# Mutating a minibinder against tyrosine recombinase XerC

The target is tyrosine recombinase XerC from Weissella.

Target sequence: MFDYIERFLDYLKVERQYSDDTQRAYKSDIYEFVQFLGETNDQDETVDLTAVTALDVRVFLSHLYERGDSTRTIARKVSSLRSFYEFLERNDAIDHNPFEGVQLKKRGNICHAIL

Starting minibinder sequence: SEERRLKIAAIKKVLAALDSGEYDVLSDEDLERVQDTPFAKKMVRKIKRGTITPADAKLFKLSLESVLAELEA

Co-folded model of the target and the binder:
């Protein structure tokens, strides 16, 4: 589980040569998503990130909206998480990226349809 | 099919409990049938522990309504 996150962060550092600030932002966004799906204080307890569905994504986005995150902030977090799941798909950890169909509608009401 | 009907019934029972806040009426079988995703498993754990909040209930309801719509389509 967490080795996929570390492998992704190494990929960002080594192959994409992203700045430390960018790497920290990706890490922060991924961990926020993990904490949302699982128990907050159990780093060994396991959200199976490969079992995440489009429905989990939709619920997470609704949570961010209700918390008051701006559309721009939500879009940035979606971009981070989509990149992580693209990496998992490329490495055959999953067969479908649950963030692939996410579109943020214009207004704040946006919990999004994965249509 | 019988499995689909049992799942629909379980979802409707859980939705009613989320609306009322009365979770004691839910059986283990009801809860088993509604925890297909990581988020749903988290919500079922909170129901069993008695720690589910109104904010949690709102999100879980959103999730279950989406599943119900798919099953009844």
């Amino acid at each position: 589980m967490f080795d996929y996150i570390e492998r992704f962060l190494d990929y960002l550092k080594v192959e994409r040569q992203y700045s430390d600030d960018t790497q920290r932002a990706y890490k922060s966004d991924i961990y926020e998503f993990v904490q949302f799906l699982g128990e907050t204080n159990d780093q060994d307890e396991t959200v199976d990130l490969t079992a995440v569905t489009a429905l989990d994504v939709r619920v997470f986005l609704s949570h961010l909206y209700e918390r008051g995150d701006s559309t721009r902030t939500i879009a940035r977090k979606v971009s981070s998480l989509r990149s992580f799941y693209e990496f998992l798909e490329r490495n055959d950890a999953i067969d479908h990226n649950p963030f692939e169909g996410v579109q943020l509608k214009k207004r704040g009401n946006i919990c999004h349809a994965i249509l | 099919s019988e499995e689909r009907r049992l799942k629909i019934a379980a979802i409707k029972k859980v939705l009613a409990a989320l609306d009322s806040g009365e979770y004691d009426v839910l059986s283990d079988e009801d809860l088993e049938r509604v925890q297909d995703t990581p988020f749903a498993k988290k919500m079922v754990r909170k129901i069993k522990r008695g720690t589910i909040t109104p904010a949690d209930a709102k999100l879980f309801k959103l999730s279950l309504e989406s599943v119900l719509a798919e099953l009844e389509a």

All structures and binding changes described here come from computer prediction, not from laboratory measurement.

## Step 1: K46R

K46, in the binder's helix 3, has no lasting contact with the target. What happens when it becomes arginine?

Prediction: Affinity is expected to stay about the same, and the starting design remains the parent, the best design so far on which each mutation is made. R46 forms a salt bridge with target E39, and binder R45 picks up contact with target E45. Binder R45 and R49 already pair with E39, so a third positive partner may have little to add.

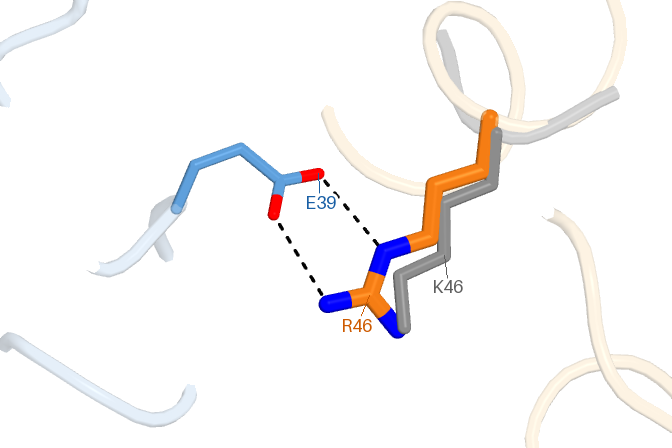
K46R beside target E39, with the old side chain in gray, the new one in orange and target residues in blue. The close-ups each come from a single predicted structure, whose polar contacts are dashed; the text follows the consensus of the predictions, so the two can differ.

## Step 2: K42R

Binder K42, in helix 3, hydrogen bonds to the backbone of target Q35, F36 and G38 and lies against L37 and G38. Can arginine do the same job?

Prediction: The mutant is much less likely to bind, by the model, and the parent stays. No reliable bound arrangement emerges. Arginine keeps the charge, but its broad, flat tip may not fit where lysine's compact amino group reaches several backbone carbonyls at once.

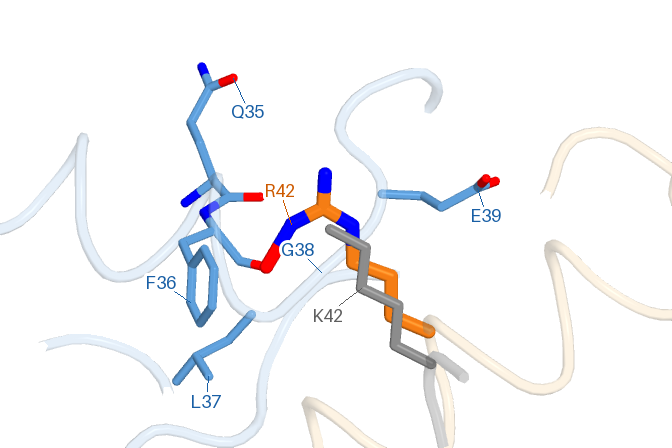
K42R with target Q35, F36, L37, G38 and E39.

## Step 3: R45D

R45, in binder helix 3, forms a salt bridge with E39 in a target loop. What does aspartate do here?

Prediction: R45D is predicted to destabilize the complex severely and is discarded. The model cannot place this binder with confidence. The likely cause is that a long, positive side chain gives way to a short, negative one, removing the salt bridge and setting like charges near each other.

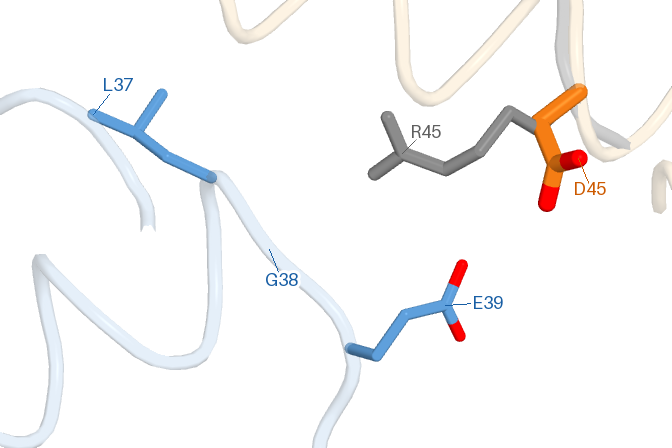
R45D laid onto the parent's pose, near target L37, G38 and E39.

## Step 4: S66N

Binder S66, in helix 4, hydrogen bonds to target R58. How does asparagine, another polar residue, compare?

Prediction: This mutation is expected to reduce affinity sharply, so the parent keeps serine. With no dependable model of the complex, the cause is uncertain. Asparagine can form hydrogen bonds too, but its amide has a different reach and shape that may not suit this spot.

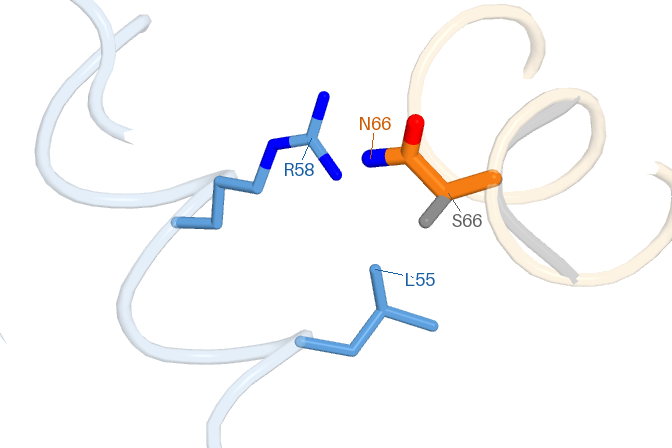
S66N superimposed on the parent's pose, with target L55 and R58.

## Step 5: L59M

L59, in binder helix 4, nestles against target F36, V59, S62 and H63. What follows from a swap to methionine?

Prediction: Binding is predicted to diminish greatly, and the mutation is dropped. The binder finds no convincing position on the target. Methionine is hydrophobic and similar in size, but it is unbranched and more flexible, which suggests that leucine's shape matters here.

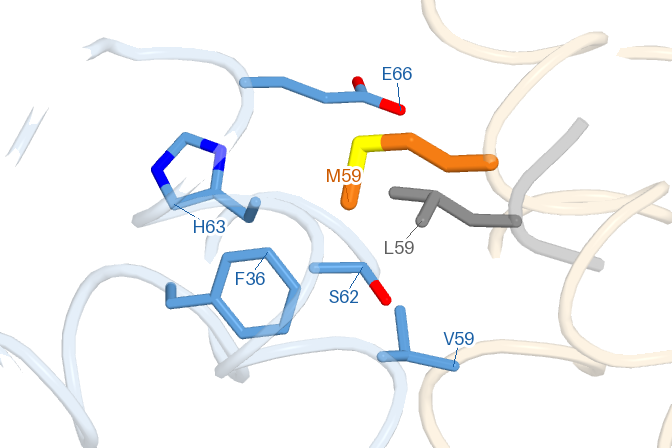
L59M among target F36, V59, S62, H63 and E66.

## Step 6: L59F

What if binder L59, with the same contacts to target F36, V59, S62 and H63, becomes phenylalanine?

Prediction: The change is predicted to be very harmful, and leucine stays. Again the bound arrangement is uncertain. A rigid aromatic ring offers more hydrophobic surface, but it may be too bulky or too flat for the space that leucine fills.

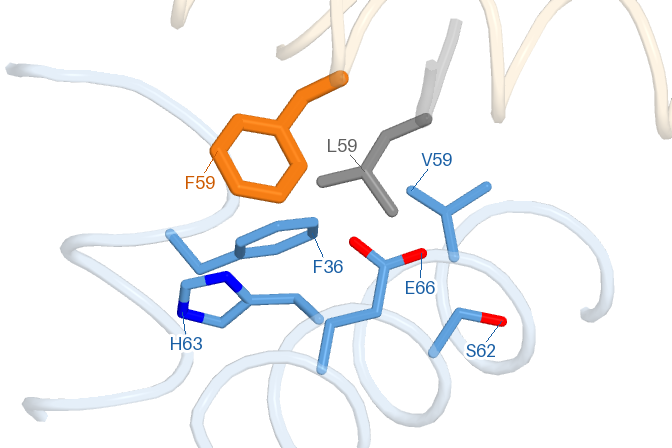
L59F with target F36, V59, S62, H63 and E66.

## Step 7: L59H

Histidine has a smaller, more polar ring. How does it fare in place of binder L59, against target F36, V59, S62 and H63?

Prediction: By the model, binding becomes far less likely, and the parent is unchanged. No trustworthy complex results. Histidine also lacks leucine's shape, and burying its ring nitrogens beside F36 and V59 may carry an extra cost.

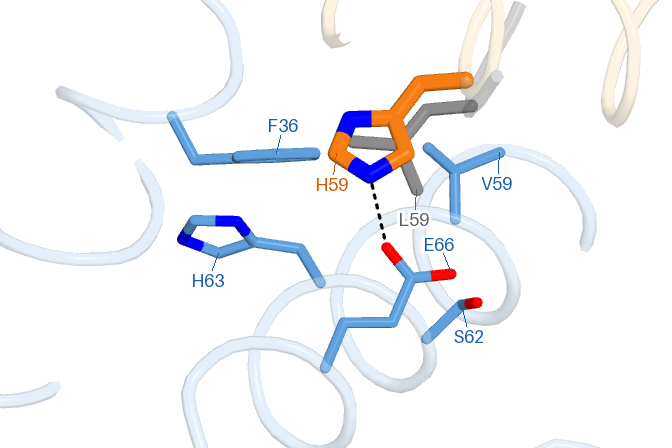
L59H surrounded by target F36, V59, S62, H63 and E66.

## Step 8: F39Q

Binder F39, in helix 3, rests on target F36 and V59 and makes a backbone hydrogen bond to D56. What is the effect of glutamine?

Prediction: F39Q is expected to reduce affinity drastically and is not kept. The model settles on no clear binding mode. A backbone hydrogen bond does not require a particular side chain, so the loss probably comes from replacing a ring that covers hydrophobic target residues with a polar amide.

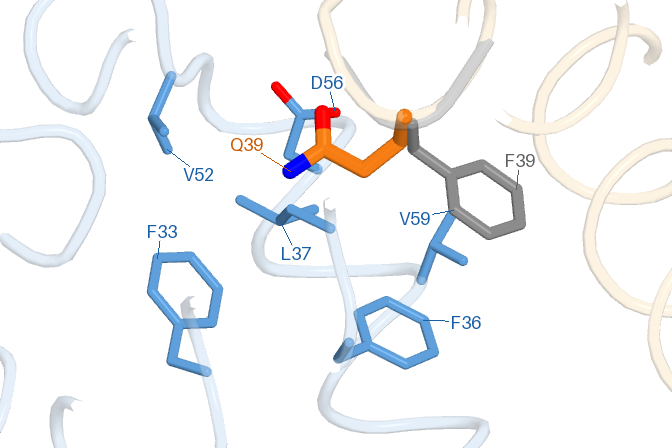
F39Q laid onto the parent's pose, with target F33, F36, L37, V52, D56 and V59.

## Step 9: K42Q

Binder K42 bonds to the backbone of target Q35, F36 and G38 and touches L37 and G38. What happens with glutamine, a neutral hydrogen bond donor?

Prediction: The mutation is predicted to destabilize the complex strongly, so lysine remains. Q42 bonds to the backbone of F36 and L37 and still touches G38, but the bonds to Q35 and G38 are gone. Binder R45 gains a salt bridge with target D42, apparently without making up the loss. Taken with K42R, this suggests that the end of this target helix needs both lysine's charge and its geometry.

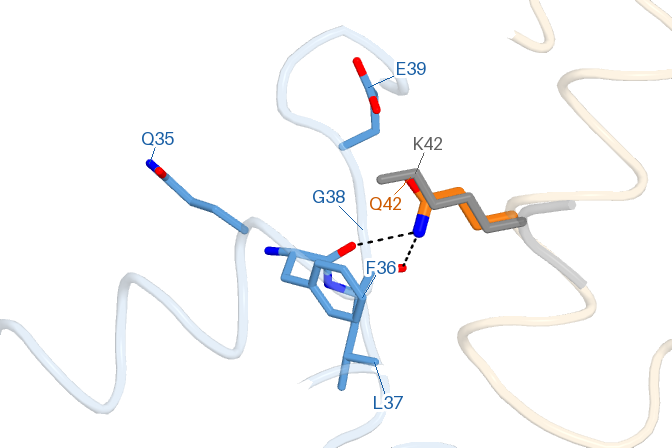
K42Q beside target Q35, F36, L37, G38 and E39.

## Step 10: R49E

R49, in binder helix 3, also forms a salt bridge with target E39. What does reversing its charge do?

Prediction: R49E is predicted to diminish binding, though less than R45D does, and is set aside. E49 has no persistent target contact, and binder P38 loses its contact with target V52. Both charge reversals fit the idea that this acidic loop favors positive partners.

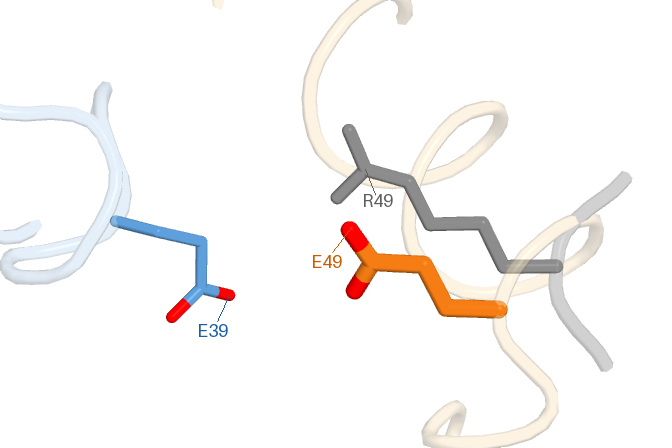
R49E and target E39.

## Step 11: S66V

Valine is small and nonpolar. How does it do in place of binder S66, the hydrogen bond partner of target R58?

Prediction: A large drop in affinity is expected, and the parent stands. The binder's placement becomes unreliable. Valine's side chain cannot hydrogen bond to R58, and it may be too short to offer enough packing in return.

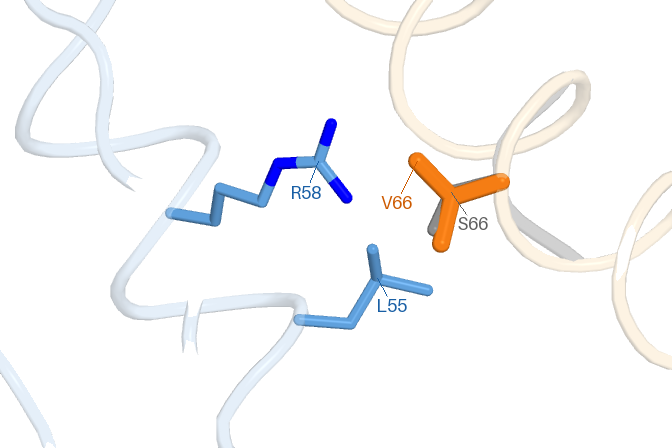
S66V superimposed on the parent's pose, near target L55 and R58.

## Step 12: E65N

Binder E65, in helix 4, makes no consistent contact with the target. What comes of changing it to asparagine?

Prediction: E65N is expected to enhance affinity, and this design becomes the parent. N65 makes no consistent target contact either, so the contacts do not explain the gain. Removing a negative charge might help against a site with several acidic residues, but that is conjecture.

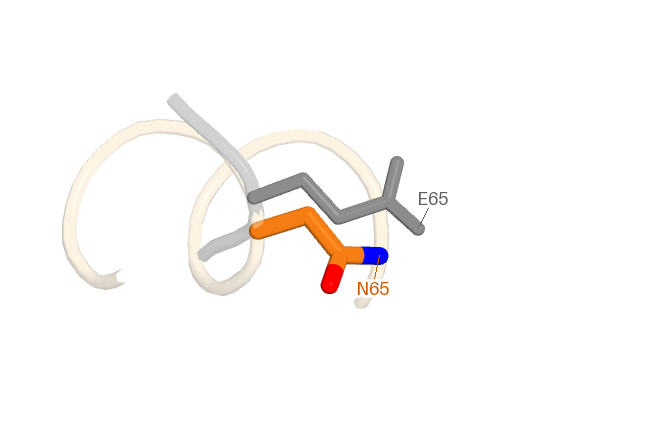
E65N, with no target residue close enough to be drawn.

## Step 13: L59Y/L62I

In binder helix 4, L59 sits against target F36, V59, S62 and H63, while L62 only grazes R58, V59 and S62. What do tyrosine at 59 and isoleucine at 62 do together?

Prediction: The pair is predicted to be very harmful, and neither mutation is carried forward. Y59 touches target S62 and H63 but not F36 or V59. I62 contacts target V59, and binder S63 loses its contact with L55. The two effects cannot be separated, although the result agrees with the earlier replacements of L59.

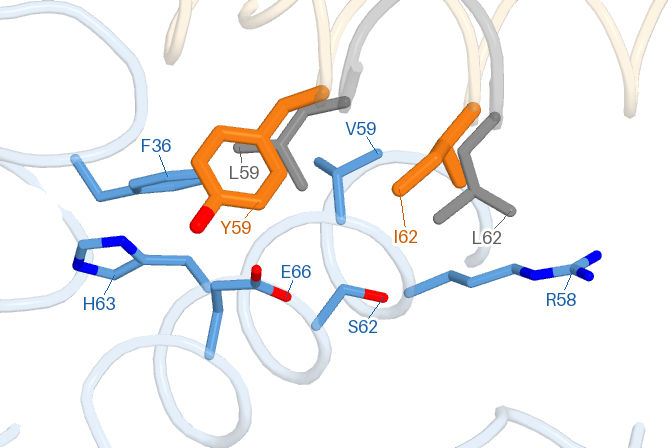
L59Y/L62I with target F36, R58, V59, S62, H63 and E66.

## Step 14: S66T

Threonine resembles valine in shape but has a hydroxyl. What happens when it replaces binder S66, which hydrogen bonds to target R58?

Prediction: The mutation is predicted to be harmless but no real gain, so the parent stays. T66 keeps the hydrogen bond and adds contact with target L55. The contrast with valine, tried before E65N joined the parent, suggests that a side chain this small benefits from a hydroxyl.

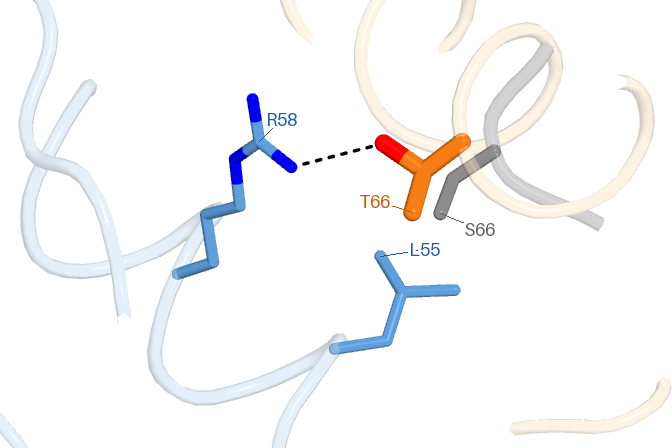
S66T next to target L55 and R58.

## Step 15: L62F/S66I

Binder L62 brushes target R58, V59 and S62, and binder S66 hydrogen bonds to R58. How does the design respond to phenylalanine at 62 and isoleucine at 66?

Prediction: Together they are predicted to boost binding, and both join E65N in the new parent. F62 packs against target R58, V59 and S62. I66 gives up the hydrogen bond and lies against L55 and R58. Broader nonpolar contact along this target helix may outweigh the lost bond, and isoleucine reaches farther than valine. Neither mutation is tested alone, so the credit belongs to the pair.

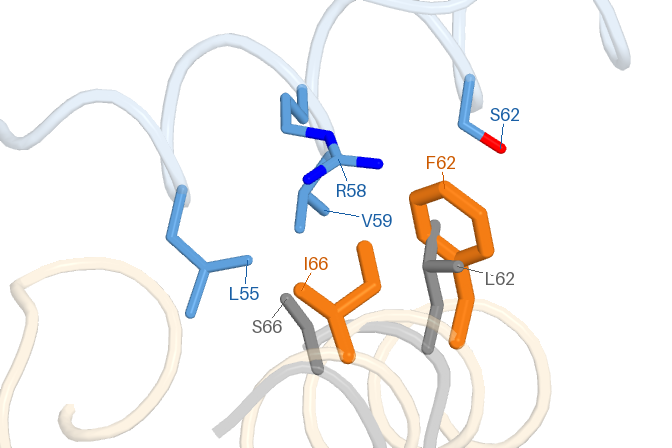
L62F/S66I against target L55, R58, V59 and S62.

## Step 16: T37H

T37, in the binder loop before helix 3, hydrogen bonds to target D56. What does histidine change?

Prediction: The design is about as likely to bind as before, by the model, and the parent keeps threonine. H37 retains the hydrogen bond and contacts target L55 and D56, and binder P38 now touches D56 too. The added contacts bring no clear benefit, perhaps because this loop position tolerates different shapes.

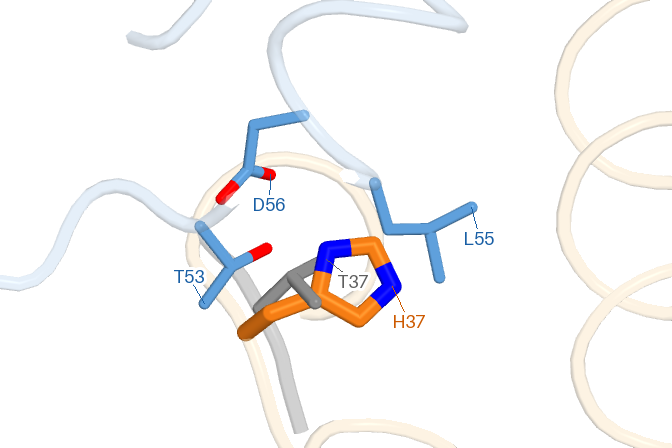
T37H with target T53, L55 and D56.

## Step 17: P38L

P38, at the start of binder helix 3, touches target A51 in the current parent. What is the effect of leucine?

Prediction: P38L is predicted to stabilize the complex and is kept. L38 contacts target L37, A51 and V52 and makes a backbone hydrogen bond to D56. Binder T37 trades its hydrogen bond to D56 for packing against L55 and D56, and binder R45 adds packing against E39. Leucine probably helps in two ways: it covers more of a hydrophobic patch, and it has the backbone NH that proline lacks.

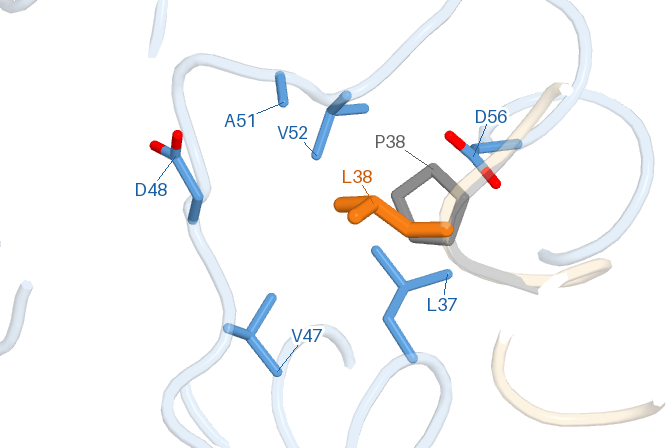
P38L with target L37, V47, D48, A51, V52 and D56.

## What this target wants from a binder

The best design overall is P38L/L62F/E65N/S66I. It is predicted to bind far better than the starting design, and its interface is modelled with confidence.

Final minibinder sequence: SEERRLKIAAIKKVLAALDSGEYDVLSDEDLERVQDTLFAKKMVRKIKRGTITPADAKLFKFSLNIVLAELEA

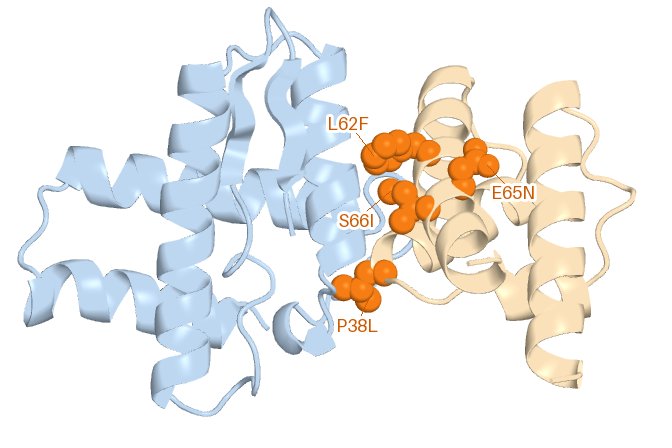
The whole final complex, with the target in pale blue, the binder in pale orange and the side chains that differ from the start as orange spheres.

The predictions favor a hydrophobic center, with binder F39 and L59 both against target F36 and V59. They disfavor glutamine at 39, and methionine or a ring at 59. Around this center they favor leucine at binder 38, covering target L37, A51 and V52, and the F62/I66 pair along the target helix from L55 to S62. With leucine still at binder 62, position 66 accepts serine or threonine but does poorly with asparagine or valine.

Among polar contacts, the predictions favor lysine specifically at binder 42, facing the backbone of target Q35, F36 and G38. They also favor arginines over acidic residues at binder 45 and 49, near target E39. The backbone of binder 38 and 39 bonds to target D56. Binder K58 pairs with target E66 and binder S63 touches L55, though neither position is tested.

Extra contacts alone are no guarantee, since K46R, S66T and T37H all add some without a predicted gain. Conversely, the predictions prefer asparagine to glutamate at binder 65, where neither keeps contact with the target.